The target is the bifunctional chorismate mutase/prephenate dehydratase (pheA) of Buchnera aphidicola subsp. Baizongia pistaciae.

Target sequence: MTLKNALLAFRNAINILDKNLINLLAKRKQLSLNIAHTKVKNNYPVRDIEREQMLLKNLTILGEKHFLNKKYIESLFSIILEDSVLTQKKWIKKYNLNKYKLEKISFLGSFGSYSHLAAQKYAKKHSKILTDKIYKNFSDVITSVEQQQSTYAILPIENQSSGLIIEVYKLLQKTPLFIIGNIYIHANHCLLAKKYTPILKIQKIYSHIQPFKQCSKFISLFPNWKLSNTTSTSEAIQHVAKENDNTIAALGNESYGELNKLEVIAKNISNKRNNITQFIILAQKKTYITNKKTHLKTIILISKKNENCEKIIRNILHKNKITLLKLKYYVTSKVLLEKIFFIEIENIYCIKHILKQFTIEIKCIKILGCF

Starting nanobody, numbered sequentially along the chain: QVQLVESGGGVVQPGRSLRLSCAASGFTFDDYSMGWYRQAPGKQRELVASIRSEGDVTDYAFSVKGRFTISRDNSKNTMYLQMNSLKPEDTAVYYCARGYSMGDEHWFDVWGQGTQVTVSS

All structures and binding outcomes here are computed predictions, and none has been measured in an experiment.

The first mutant, Val57Met in CDR2, ranks about level with the starting nanobody, which remains the incumbent. Valine only grazes the target's Ser162, whereas the longer methionine rests against it. Elsewhere, the nanobody's framework gains contacts with target Thr231 and His239, while its Met102 loses touch with target Ile165. These exchanges bring no clear predicted benefit.

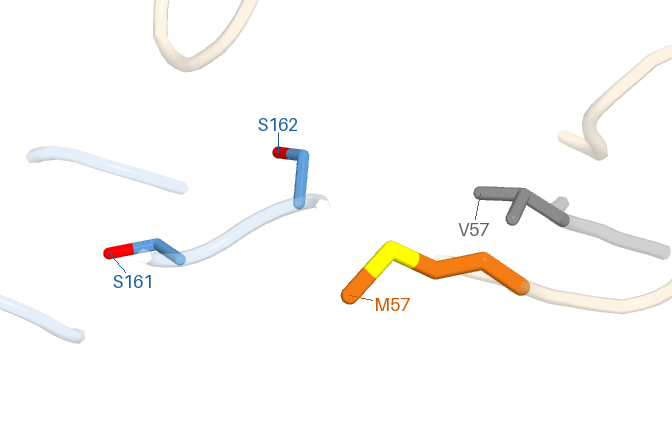
Val57Met, with the old side chain in gray, the new one in orange, and target residues Ser161 and Ser162 in blue. Each close-up shows one of several predicted models, with close polar atoms joined by dashes; the description keeps to bonds found in a majority of the models.

Arg52Tyr, also in CDR2, gives a far poorer predicted binder. In the incumbent, the arginine hydrogen-bonds to the target backbone at Ser162 and Leu164. Tyrosine lacks its charge and its flexible spread of hydrogen-bond donors, which may explain the drop, but the mutant cannot be placed reliably enough to read its contacts.

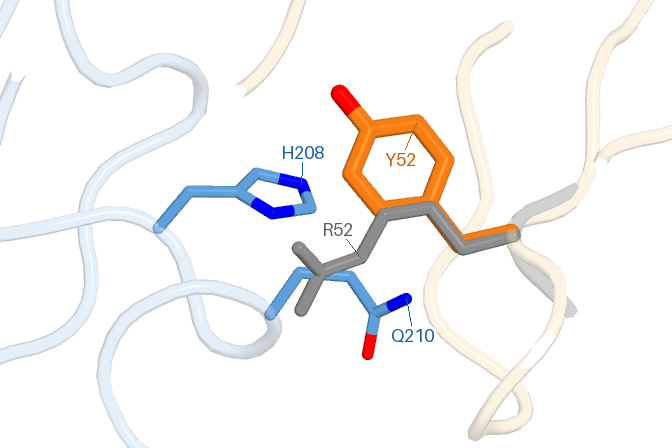
Arg52Tyr near target His208 and Gln210, with the old binder laid onto the new pose.

The CDR3 mutation Asp109Thr ranks lower than the incumbent. Aspartate lies against the target's Lys136 and hydrogen-bonds to its Asn137. Threonine still touches that lysine, but bonds to its backbone and gives up the asparagine. Losing this bond, or the negative charge beside a lysine, plausibly costs more than the new contacts elsewhere return.

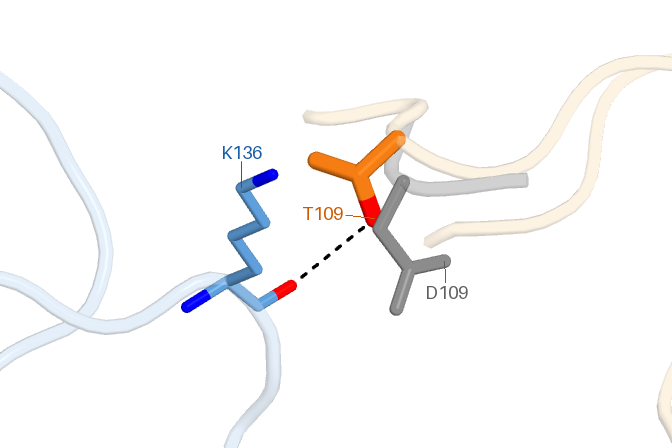
Asp109Thr beside target Lys136, with the old binder superimposed on the new pose.

Val57Phe is predicted to be advantageous, and this mutant becomes the incumbent. The aromatic ring settles against the target's Ser162, which valine scarcely reaches, and the nanobody's Ser53 gains a backbone hydrogen bond to target Glu167. Methionine reaches the same serine without benefit, so contact alone seems insufficient. A broad, rigid ring may fit this surface better than a flexible chain.

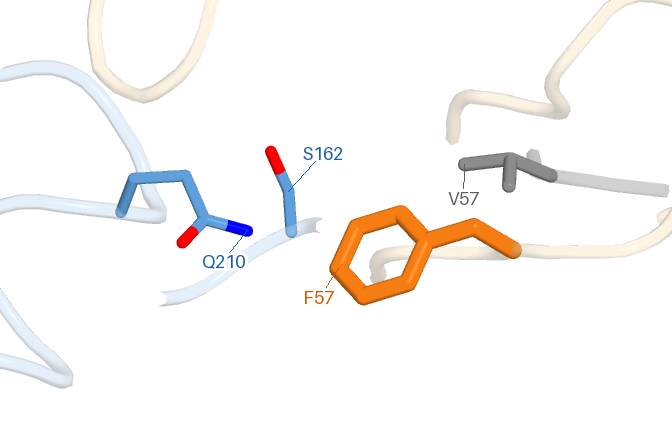
Val57Phe with the target's Ser162 and Gln210.

On this background, His106Phe in CDR3 is a poorer predicted binder. The histidine both touches and hydrogen-bonds to the target's His208. Phenylalanine spreads across target His208, Ile209 and Gln210, but has no polar side-chain atom to keep the bond. The nanobody's Glu54 also loses contact with target Ile166. A purely hydrocarbon ring appears ill suited to this partly polar patch.

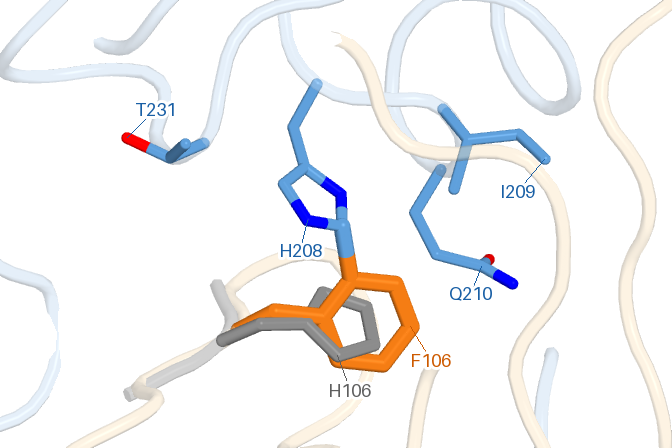
His106Phe among target His208, Ile209, Gln210 and Thr231.

Glu105Arg, next door in CDR3, is predicted to be severely damaging. Glutamate fits against the target's Ser113 and Tyr114 and hydrogen-bonds to the backbone of the latter. Arginine reverses the charge and replaces a hydrogen-bond acceptor with a longer donor. That mismatch is a likely cause, although the mutant yields no trustworthy placement against which to check it.

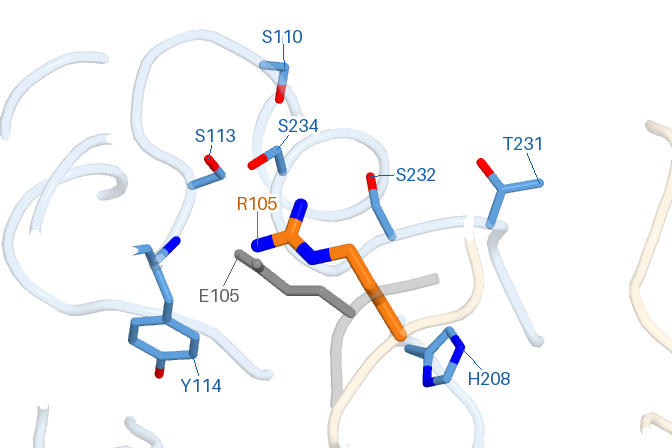
Glu105Arg with target residues including Ser110, Ser113, Tyr114 and His208.

With Asp59Phe in CDR2, the nanobody ranks lower. Aspartate forms a hydrogen bond with target Gln210 and a salt bridge with target Lys213. Phenylalanine can do neither and finds no lasting partner, and the nanobody shifts on the target. Hydrophobic bulk seems a poor substitute for a carboxylate facing polar and positive side chains.

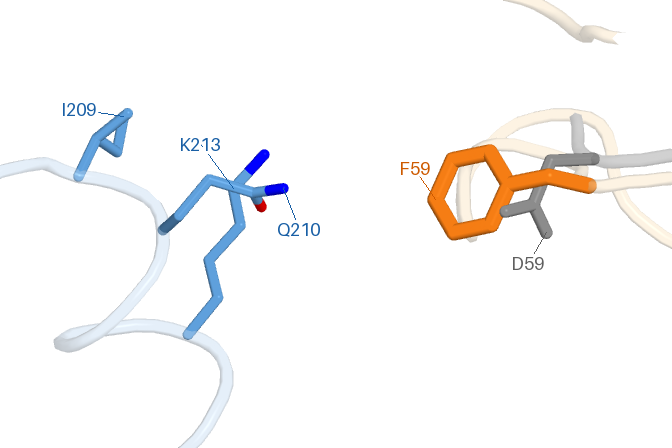
Asp59Phe alongside target Ile209, Gln210 and Lys213.

His106Tyr ranks higher and joins Phe57 in the new incumbent. Histidine's contacts with target His208 give way to tyrosine lying against target Gln210, while the nanobody's Glu105 stops touching target Ser113. Tyrosine differs from the lower-ranked phenylalanine only by a hydroxyl, which suggests that a ring with a polar group suits this position. No hydrogen bond to that hydroxyl appears, however, so the contacts do not fully explain the gain.

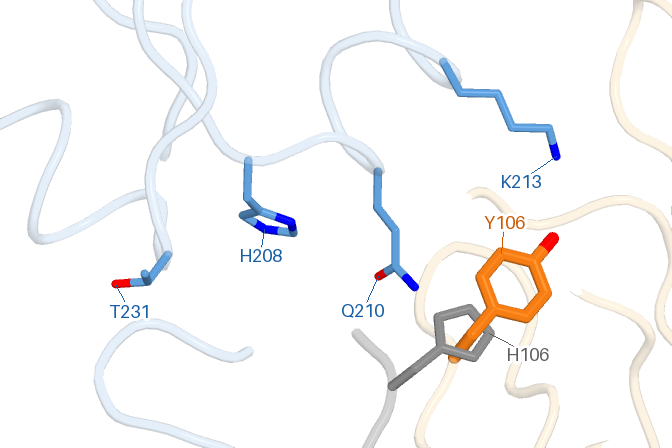
His106Tyr with the target's His208, Gln210, Lys213 and Thr231.

Arg52His falls far below the incumbent in rank. Here arginine lies against target Ser162 and Glu167, and hydrogen-bonds to that serine and to the target backbone at Ser162 and Leu164. The shorter histidine merely touches the serine. The nanobody's neighbouring Ser53 also loses its bonds to target Glu167 and Lys170, so the disruption seems to spread along CDR2. New salt bridges elsewhere do not compensate.

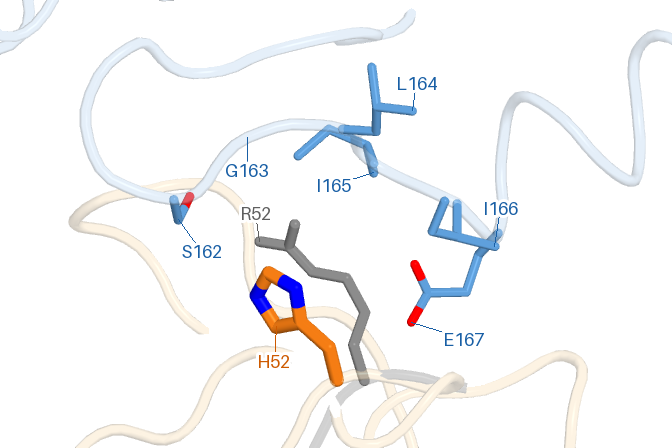
Arg52His beside the target stretch from Ser162 to Glu167.

In CDR1, Ser33Lys makes a much poorer predicted binder. Serine holds the target's Glu167 through both backbone and side-chain hydrogen bonds. Lysine might look like a natural partner for a glutamate, but it ends up just brushing target Gln210 as the nanobody moves. The bonds from nanobody Asp30 to target Lys170 and from nanobody Asp31 to target Lys174 disappear too. The site probably has room only for a small side chain.

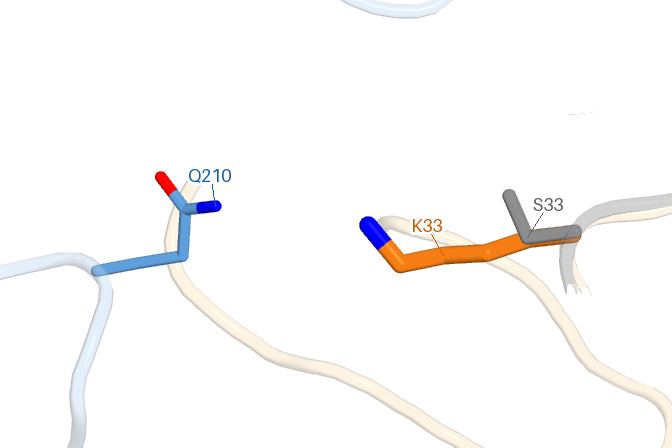
Ser33Lys and target Gln210, with the old binder overlaid on the new pose.

Met102Trp in CDR3 is a better predicted binder and is carried forward with Phe57 and Tyr106. Both side chains sit against the target's Phe138, Pro156 and Ile165, and the larger indole presumably fills this hydrophobic patch more completely. The backbone of the nanobody's Gly103 gains a hydrogen bond to target Ser162. Its Arg52 gives up a bond to that serine's side chain but keeps hold of the target backbone.

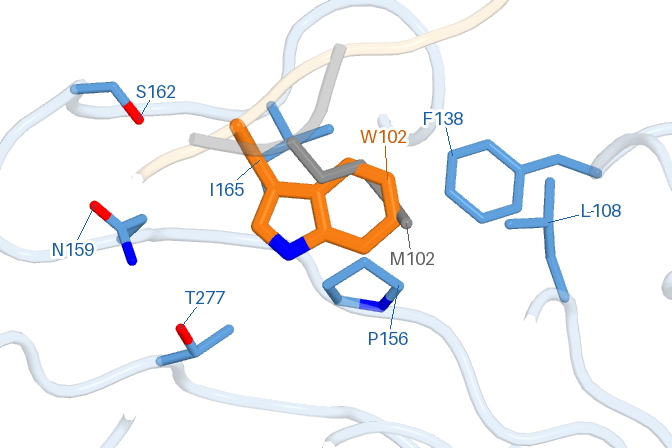
Met102Trp amid target residues including Phe138, Pro156, Ser162 and Ile165.

Ser53Trp in CDR2 is predicted to be damaging. Serine sits close against target Glu167 and bonds to it through its own backbone. Tryptophan instead leans on target Ile166, and the nanobody is displaced, losing bonds from CDR1 to the target's Glu167, Lys170 and Lys174 despite a new salt bridge to Lys170. As at nanobody position 33, bulk seems to upset the close fit against this helix.

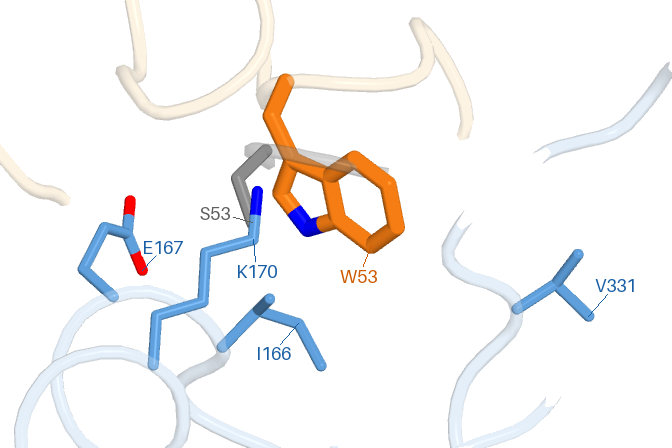
Ser53Trp near target Ile166, Glu167, Lys170 and Val331.

The Arg52Phe mutant ranks far lower than the incumbent. Its ring touches target Ser162 but cannot reproduce arginine's hydrogen bonds to the target backbone at Ser162 and Leu164. As with histidine, the nanobody's Ser53 loses its bond to target Glu167, and its Glu54 no longer rests on target Lys170. Arginine may therefore help to seat the whole loop.

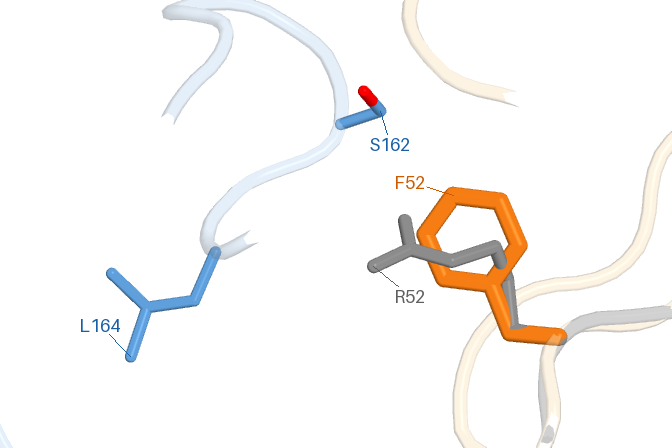
Arg52Phe with target Ser162 and Leu164, the old binder being laid onto the new pose.

Tyr100Gln in CDR3 is predicted to be tolerated, ranking about the same and leaving the incumbent in place. Tyrosine contacts the target's Leu108, Asn137, Phe138 and Glu167 and hydrogen-bonds to the Phe138 backbone. Glutamine keeps only the packing against target Leu108 and Phe138. New bonds from nanobody Gln44 and Asp59 to target Glu235 and Gln210, respectively, may offset this. The nanobody's Arg52 also loses its bonds to the target backbone, a caution that those bonds alone cannot explain the preference for arginine.

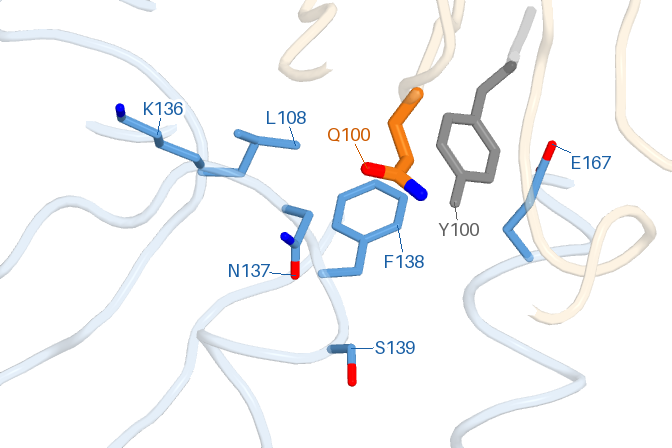
Tyr100Gln with target residues including Leu108, Asn137, Phe138 and Glu167.

The best design overall combines Val57Phe, Met102Trp and His106Tyr. It ranks far higher than the start, and its interface is predicted with confidence.

Final sequence: QVQLVESGGGVVQPGRSLRLSCAASGFTFDDYSMGWYRQAPGKQRELVASIRSEGDFTDYAFSVKGRFTISRDNSKNTMYLQMNSLKPEDTAVYYCARGYSWGDEYWFDVWGQGTQVTVSS

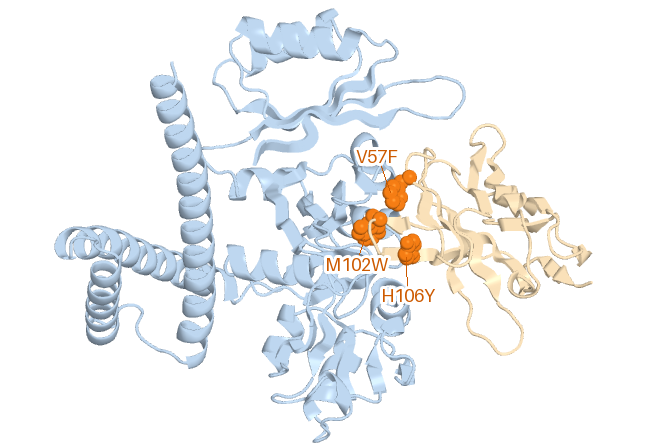
The whole final complex, with the target in pale blue, the nanobody in pale orange, and the side chains that differ from the start as orange spheres.

Against this target, the predictions favor a nanobody that combines well-placed aromatic side chains with a preserved polar network. Tryptophan at 102 suits the target patch of Phe138, Pro156 and Ile165, and phenylalanine at 57 suits the surface at target Ser162. Tyrosine is preferred to histidine or phenylalanine at 106, although it shows no steady contact in the final complex. Position 100 is more forgiving and accepts either tyrosine or glutamine.

On the polar side, the predictions favor keeping the nanobody's Arg52 beside target Ser162 and Leu164, and small serines at 33 and 53 against target Glu167. They also favor its acidic Asp59, Glu105 and Asp109, though each is compared with only one alternative. The nanobody's Asp31 and Glu54 form salt bridges with target Lys174 and Lys170, and its Trp107 covers the target around Leu108 and Ser113, but their importance is untested. The changes to avoid are rings at 52, long or bulky side chains at 33 and 53, a positive charge at 105, and loss of the carboxylate at 59 or 109.